Mutating a minibinder against TsaA

The target is the bacterial tRNA-Thr(GGU) m(6)t(6)A37 methyltransferase TsaA.

Target sequence: MSEPSSASQLGPMVAVGRVRNHRTDPGDSDGWGDVVSRIVLDERFGDHALTGLEEFSHVLVLYQLDQLDERADYTGVRRPRGRDDLPAVGLFADRGPRRPNRIGVTACPIVRVGATDLEVRGLDAVDGTPVLDLKPVMHEFEPSDVRQPAWVAQLMSEYFER

Starting minibinder sequence: MTFEELEARVRAAVKKFDRSMAAFIVLMYLEEQGLESPDEEFKALDRAKNQEEAQEVVDEILAEVRRRAREKRGQ

Predicted complex (target, then binder):
């Protein structure tokens, strides 16, 4: 097995904070819409890094699914969650957690903004998950007229709902 | 936060059938007190079908949290 060339390797990512919530099973795949989570910032950001975020209704949370393994092979197509009733698709046509860099990204309603922490709802990450970045949701970044294949509704039917 | 404040906040959340907020408030108290989380009790709360069931599970959670807090202090 060859290593990637040094030109293709990026430097390490450093968490900006951590998730605190009551969900501890990284295998959970349902009911995320109700989960309340606290994101605790690393102390290096002081007590002003969240100033102004209280004026927004939602925050985009980028996190790393550090408790799940990457796949050994990313070539070809696979059925989402191995389901026989879904079409085989490429790695980047699915949002499955076993992917390069294991980055998750979810737009979350804001419950409360503190000086060094914030509370959100709907973050699909377990307790202790490292947070990589936070961005306010601005409607200018949100696409209109979104189209997706019918199989997505089948896949996602219980993911945020219970 | 005091245990009495915890109880009041948790019961207010259950009154609205907000099981996730109830679990969250308990978790914050446990972290503040340096106590272990009762994972199975949180799962039971998530499975509660209505406010009455949620109140019963919360009663058990709060009793267990109080017991663990007393044991940690060596009483």
């Amino acid at each position: 097995m060859s290593e990637p060339s040094s030109a293709s390797q990026l430097g390490p990512m450093v968490a900006v904070g951590r998730v605190r919530n009551h969900r501890t099973d990284p295998g959970d795949s349902d009911g995320w819409g109700d989960v309340v989570s606290r994101i605790v910032l690393d102390e290096r950001f002081g007590d002003h890094a969240l100033t102004g975020l209280e004026e927004f209704s939602h925050v985009l949370v980028l996190y790393q699914l550090d408790q799940l393994d990457e796949r050994a092979d990313y070539t070809g197509v696979r059925r989402p969650r191995g389901r026989d009733d879904l079409p085989a698709v490429g790695l980047f046509a699915d949002r499955g957690p076993r992917r390069p860099n294991r980055i998750g990204v979810t737009a979350c309603p804001i419950v409360r903004v503190g000086a060094t922490d914030l509370e959100v709802r709907g973050l699909d990450a377990v307790d202790g998950t490292p947070v990589l970045d936070l961005k306010p949701v601005m409607h200018e970044f949100e696409p209109s007229d979104v189209r997706q294949p019918a199989w997505v509704a089948q896949l996602m039917s219980e993911y945020f709902e219970r | 936060m005091t245990f009495e404040e915890l109880e009041a906040r948790v019961r207010a959340a259950v009154k609205k059938f907000d099981r996730s907020m109830a679990a969250f408030i308990v978790l914050m108290y446990l972290e503040e007190q340096g106590l272990e989380s009762p994972d199975e009790e949180f799962k039971a709360l998530d499975r509660a079908k209505n406010q009455e069931e949620a109140q019963e599970v919360v009663d058990e959670i709060l009793a267990e949290v109080r017991r663990r807090a007393r044991e940690k202090r060596g009483q």

All structures and binding effects described here were computed, and none was measured.

The first variant made the mutations L27→H + D39→L + F42→S in the starting binder. L27, in helix 2, had rested against target N21, while in helix 3 D39 grazed target T24 and F42 lay against target H22. The variant was a poorer predicted binder and could not be placed reliably on the target. Making two hydrophobic contact residues polar probably weakened the hold on the N21–H22 loop, and the starting design remained the parent.

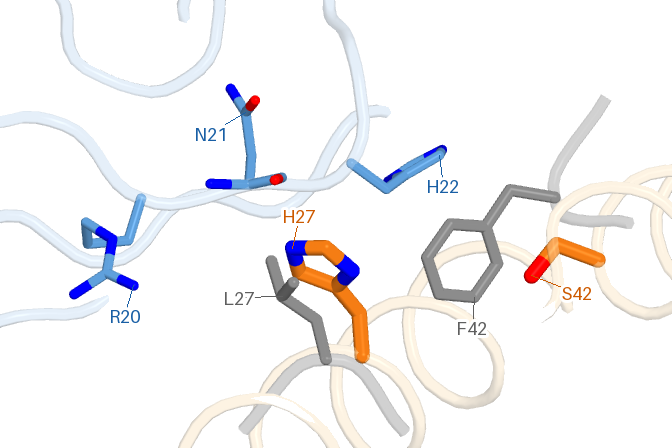
L27→H and F42→S near target R20, N21 and H22, with old side chains in gray, new ones in orange and target residues in blue. Only one of the repeated predictions is pictured each time, with dashes for its possible hydrogen bonds; the text goes by what most predictions agree on, which may be fewer bonds.

D18→T + F24→M altered a binder loop residue that formed a salt bridge with target R121 and a helix 2 ring that lay across target V36, S37, R38 and E119. The result was a large predicted loss, with no dependable binding mode. Threonine has no charge to pair with arginine, and flexible methionine may cover a strand surface less well than a flat ring. Either could have been responsible.

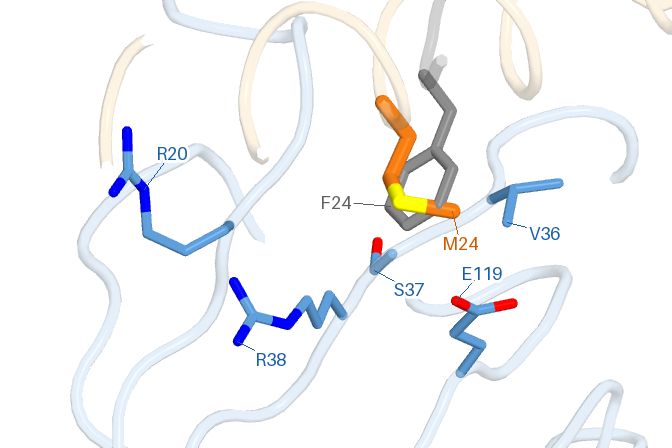
F24→M with target R20, V36, S37, R38 and E119.

In D18→K + R19→D + L27→D, the binder residues replaced were the partner of target R121, a helix 2 arginine near the like charge of target R162, and the leucine on target N21. This variant ranked far worse, and its position on the target was uncertain. Any relief of repulsion at position 19 was probably outweighed by setting lysine against R121, putting a charge in the leucine's place, or both.

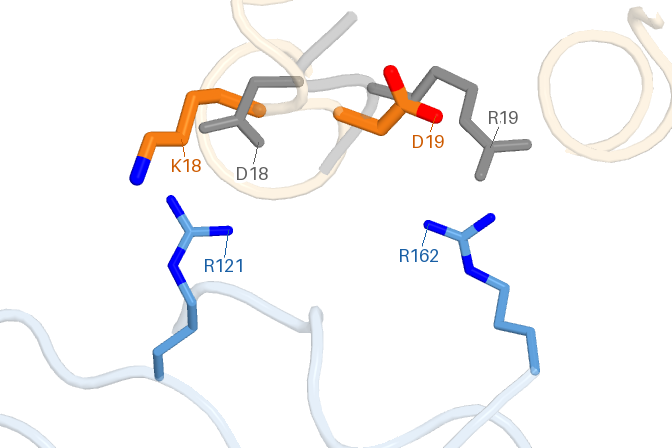
D18→K and R19→D beside target R121 and R162, with the variant laid onto the parent's pose.

Next came S20→G + E32→D + E36→K. Binder S20, early in helix 2, had hydrogen-bonded to the backbone of target D34 and leaned on D34 and V35, whereas neither glutamate had a lasting contact. The variant was a far better predicted binder and became the parent. G20 only brushed target D34 and V36, but binder R19 gained a salt bridge with D34, and binder D46 gained a salt bridge with target R23 and a backbone hydrogen bond to target R162. Removing the serine side chain may have let the binder settle more snugly, although the glycine was never tested apart from the other two mutations.

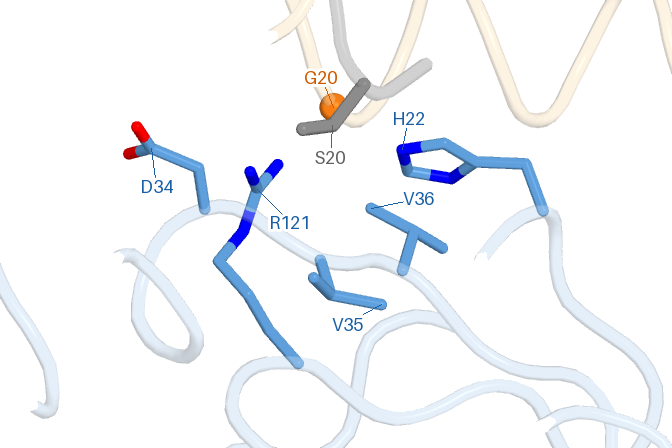
S20→G among target H22, D34, V35, V36 and R121.

Q33→L + D59→E changed residues in binder helices 2 and 4 that had no regular contact with the target. The variant ranked about level with the parent and was not kept. The new side chains also stayed clear of the interface.

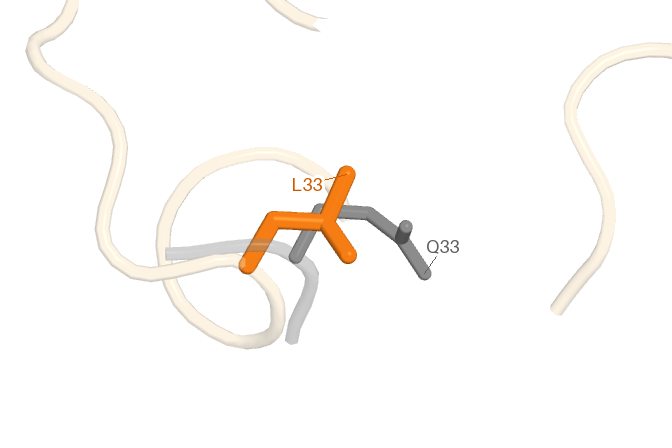
Q33→L, with no target residue near enough to be drawn.

Y29→F + N50→T involved a helix 2 tyrosine and a loop asparagine of the binder, both off the interface. Predicted binding was essentially unchanged. Neither replacement reached the target, but contacts shifted elsewhere: binder R19 traded its salt bridge with target D34 for a hydrogen bond to the backbone of target R162, and binder D46 lost its backbone bond to R162. These particular links therefore appeared to be exchangeable.

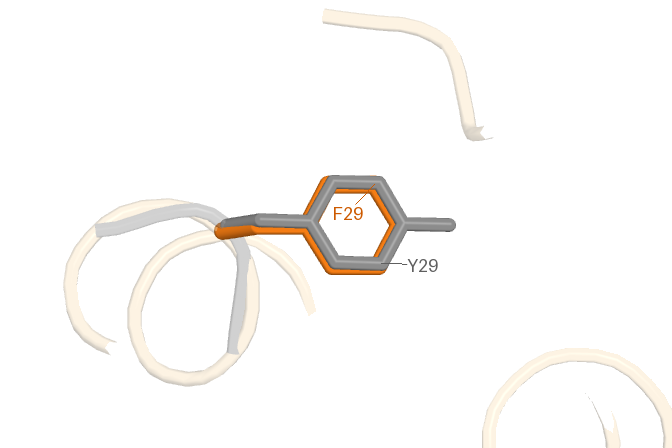
Y29→F, with no target residue in drawing range.

L27→F + A44→R replaced the binder leucine on target N21 and a helix 3 alanine with no target partner. The pair was computed to be favorable, and this variant became the parent. F27 spread over target R20, N21, H22 and D127, while R44 made no lasting contact. The ring was thus the likelier source of the gain, though it was not tested alone. A broad aromatic face can suit even a polar patch by lying against a histidine ring or the stem of an arginine.

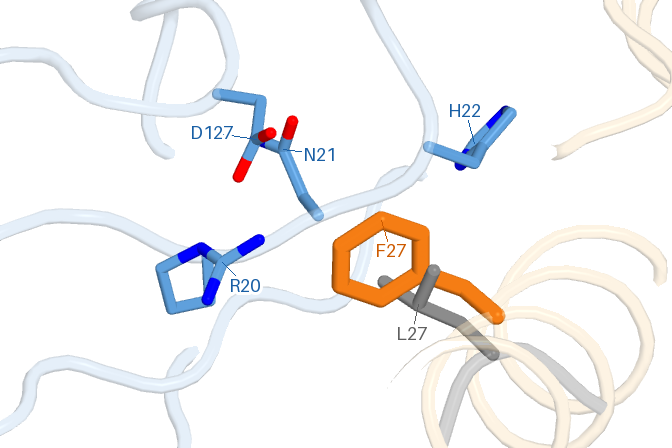
L27→F against target R20, N21, H22 and D127.

The mutations R19→K + M21→L + R47→P followed. In the parent, R19 paired with target D34, M21 in helix 2 rested on target V36, and R47 in helix 3 skimmed target R162. The variant was a much poorer predicted binder. K19 and L21 kept only faint contacts, P47 had none, and binder D46 lost its hold on target H22 and R23. Proline may have distorted the helix next to D46, and the weaker contacts at 19 and 21 could have added to the cost.

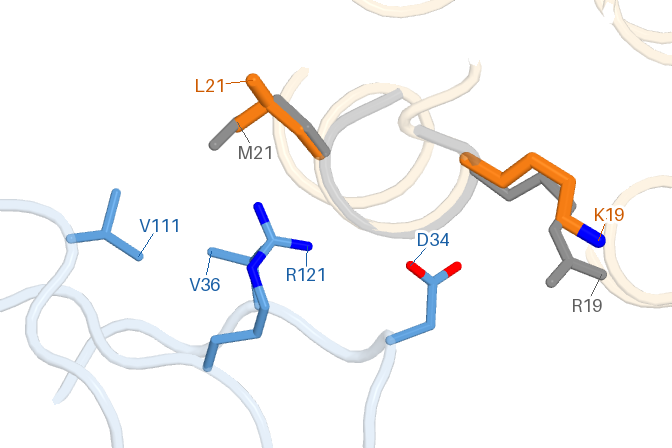
M21→L and R19→K near target D34, V36, V111 and R121.

D18→N + R47→K changed the binder aspartate paired with target R121 and the arginine at the fringe of target R162. This was a predicted loss. Neither new residue held on to the target. Asparagine is close to aspartate in shape but has no charge, so the missing salt bridge was the more plausible cause.

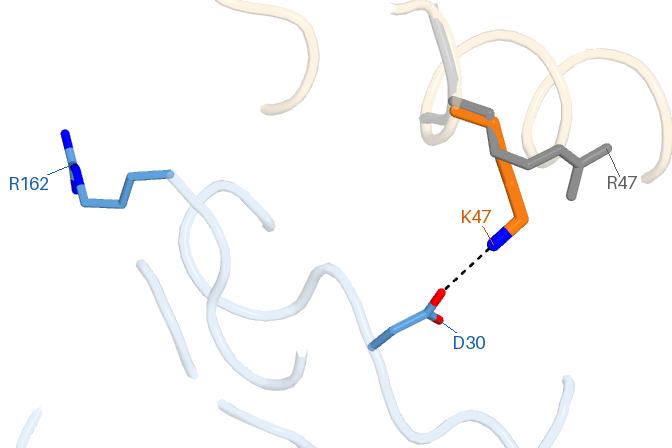
R47→K with target D30 and R162.

G20→Q + F27→M + E31→L altered three sites along binder helix 2: the glycine beside target D34 and V36, the ring on target R20, N21, H22 and D127, and a glutamate that formed a salt bridge with R20. The variant ranked far worse and yielded no trustworthy complex. Crowding at position 20, loss of the ring and loss of the charge pair could each have contributed.

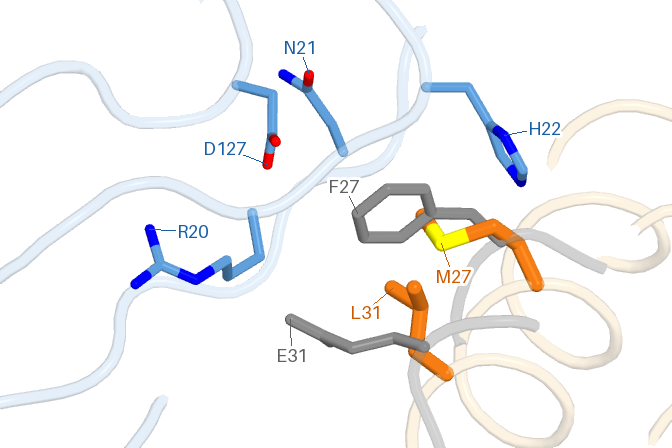
F27→M and E31→L near target R20, N21, H22 and D127.

S37→N + N50→T + G74→V affected two binder loop residues and one near the end of helix 4, none of which engaged the target. The combination was computed to be neutral. The replacements stayed out of contact, and some rearranged hydrogen bonds around target D34 and R162 brought no net benefit.

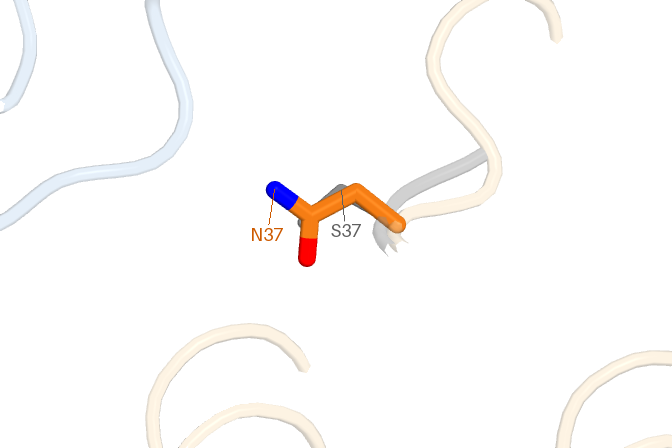
Binder S37→N, with no target residue close enough to show.

N50→T + G74→V repeated two of those mutations at noncontacting binder sites. There was again no clear predicted gain or loss. Neither new residue met the target, and the salt bridge from binder R19 to target D34 dropped out, another hint that it was dispensable.

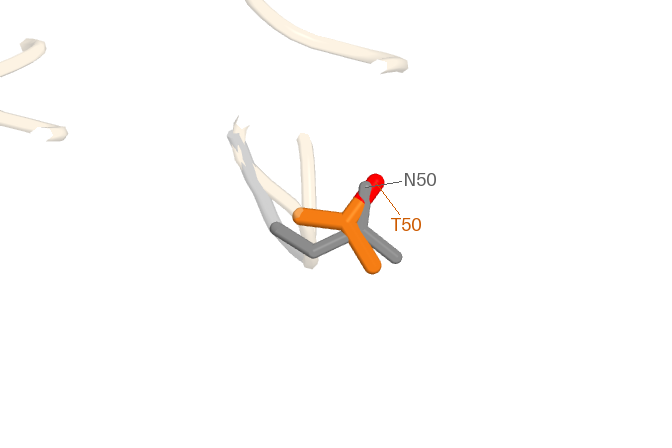
N50→T, with no target residue nearby to draw.

With D18→E + M21→Y, larger side chains replaced the binder's partners for target R121 and V36. The variant was computed to be unfavorable. Y21 still lay on V36, but E18 lost the salt bridge despite keeping its charge, and a new one between binder K43 and target D25 did not compensate. Pairing with R121 may depend on the shorter reach of aspartate, although the tyrosine could also have carried a cost.

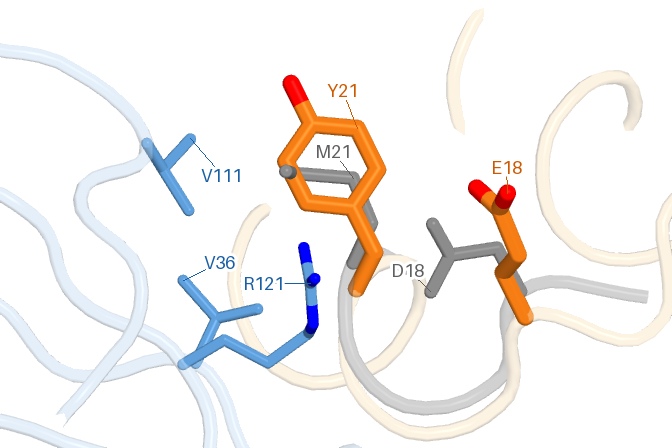
M21→Y and D18→E with target V36, V111 and R121.

Y29→F + S37→N combined mutations at two binder positions that had no persistent target partner. The variant ranked much like the parent. F29 remained off the interface and N37 just reached target T24, apparently too lightly to matter.

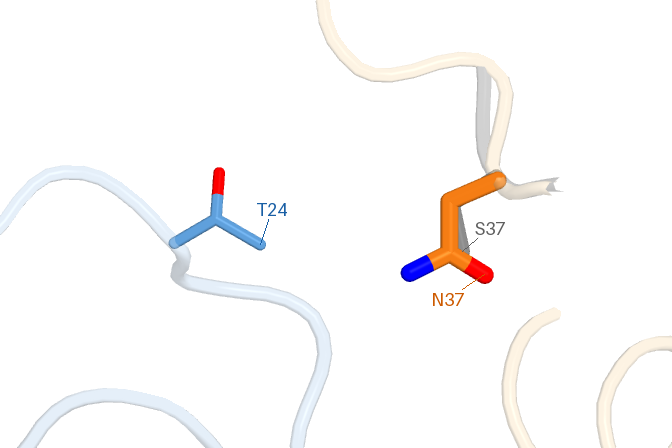
Binder S37→N near target T24.

E31→S + D46→N + R47→L removed three binder charges. E31 had paired with target R20, and R47 had grazed target R162. D46, in helix 3, had lain against and hydrogen-bonded to target H22, formed a salt bridge with R23 and made a backbone bond to R162. The variant was a poorer predicted binder. S31 kept a hydrogen bond to R20, but N46 only skimmed target D34 and R162, and L47 made no contact. Neutral side chains seemed to be weak substitutes for acids facing these arginines.

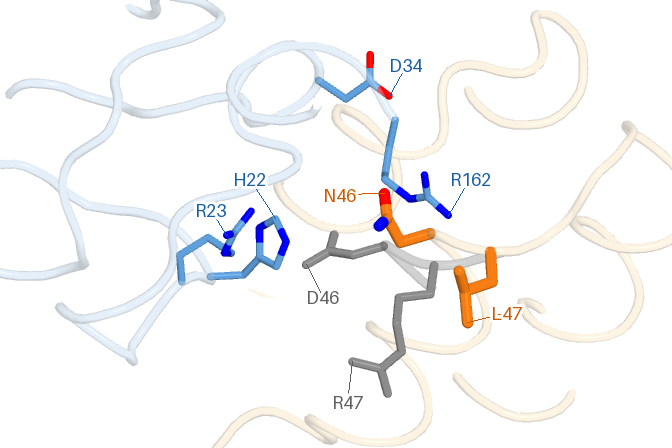
D46→N and R47→L near target H22, R23, D34 and R162.

G20→M + F27→T + D46→E replaced the binder glycine next to target D34, the ring on the patch around target N21, and the aspartate holding target H22 and R23. A large predicted loss followed, and the binder found no well-defined placement. Methionine may have been too bulky, threonine too small and glutamate too long, but their effects could not be separated.

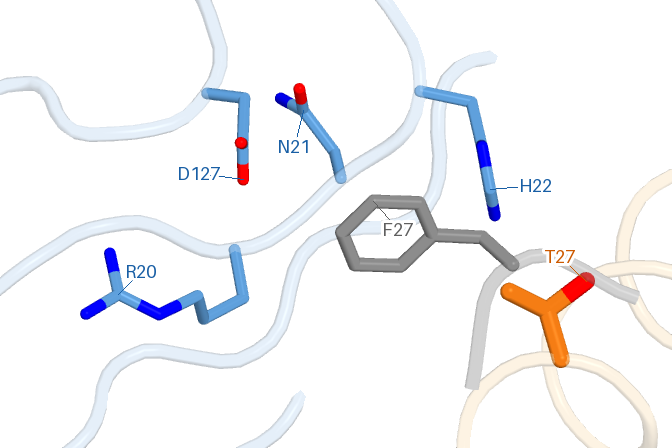
F27→T beside target R20, N21, H22 and D127.

V26→I + N50→T + R68→Q changed residues in binder helix 2, a loop and helix 4, all without sustained target contacts. Predicted binding stayed about the same. None of the new residues touched the target, even I26 immediately next to F27, showing that sequence neighbors in a helix can have quite different roles.

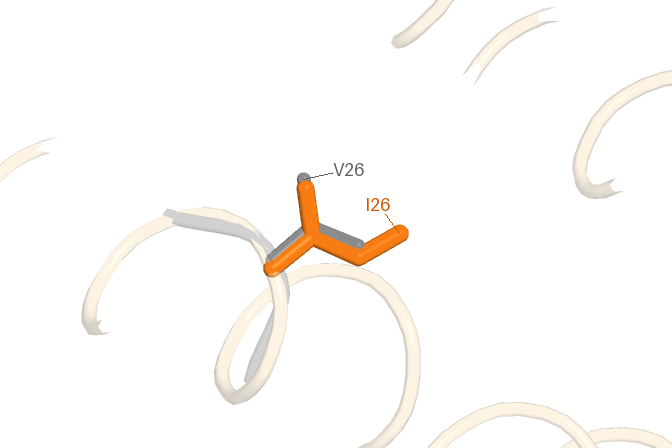
V26→I, with no target residue within drawing distance.

F27→E + D46→Y exchanged ring for acid and acid for ring at two binder positions that both contacted target H22. The pair was computed to be strongly unfavorable and left the binding mode unresolved. Glutamate at 27 would lack the broad face and might be repelled by target D127, while tyrosine at 46 could not form the salt bridge with target R23.

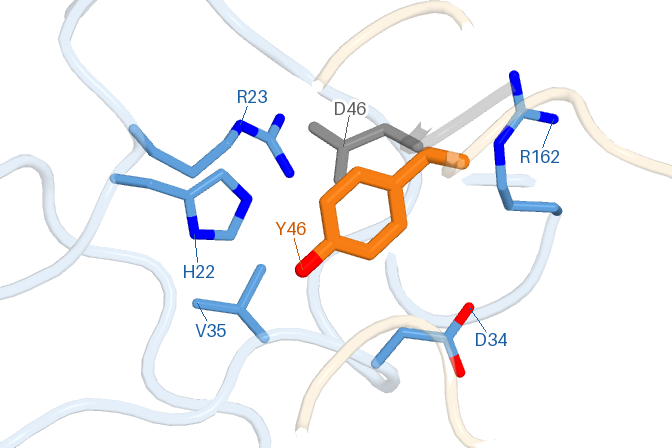
D46→Y among target H22, R23, D34, V35 and R162.

F3→Y + A12→E + Y29→F modified two residues in binder helix 1 and one in helix 2, none at the interface. The variant ranked about the same as the parent, which was retained. All three replacements remained out of touch with the target.

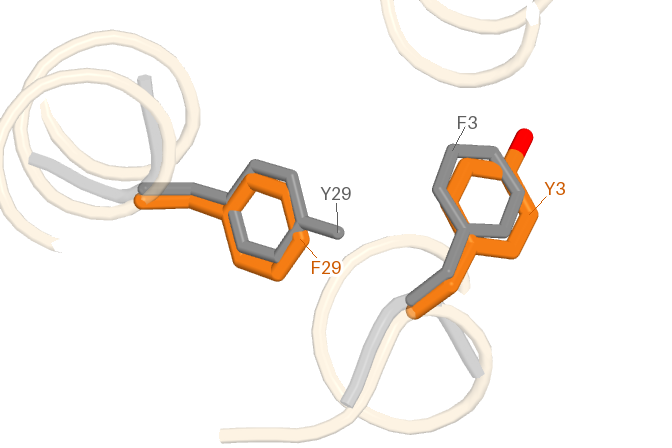
F3→Y and Y29→F, with no target residue close enough to appear.

The best design overall carried S20→G + E32→D + E36→K + L27→F + A44→R. It was a far better predicted binder than the starting design, with a confidently modelled interface.

Final minibinder sequence: MTFEELEARVRAAVKKFDRGMAAFIVFMYLEDQGLKSPDEEFKRLDRAKNQEEAQEVVDEILAEVRRRAREKRGQ

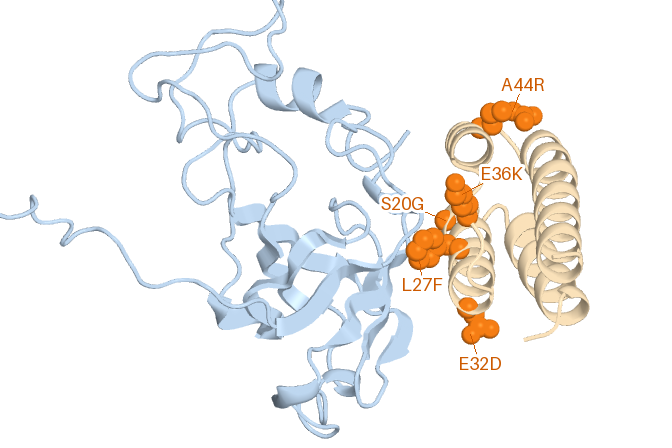
The whole final complex, with the target in pale blue, the binder in pale orange and side chains that differ from the start as orange spheres.

For this target, the predictions favor a hydrophobic face on binder helix 2, with acidic residues around it. Binder F24 covered target V36, S37, R38 and E119, flanked by binder M21 on V36 and M28 on R38. Binder F27 covered target R20, N21, H22 and D127, and binder A23 and F42 also lay against H22. Phenylalanine was the preferred side chain at 24 and 27, and glycine at 20, where room seemed to matter more than a side-chain hydrogen bond.

The favored acids were binder D18 facing target R121, E31 facing target R20, and D46 facing target H22 and R23. Binder R19 could pair with target D34, but that link came and went at little predicted cost.

The predictions argue against neutralizing those acids, lengthening either aspartate, adding bulk at binder position 20, putting small or charged residues at 27, or placing proline beside D46. Each of these was tried alongside other mutations, so the individual costs remain inferences. Variants that changed only residues away from the interface left predicted binding about where it was.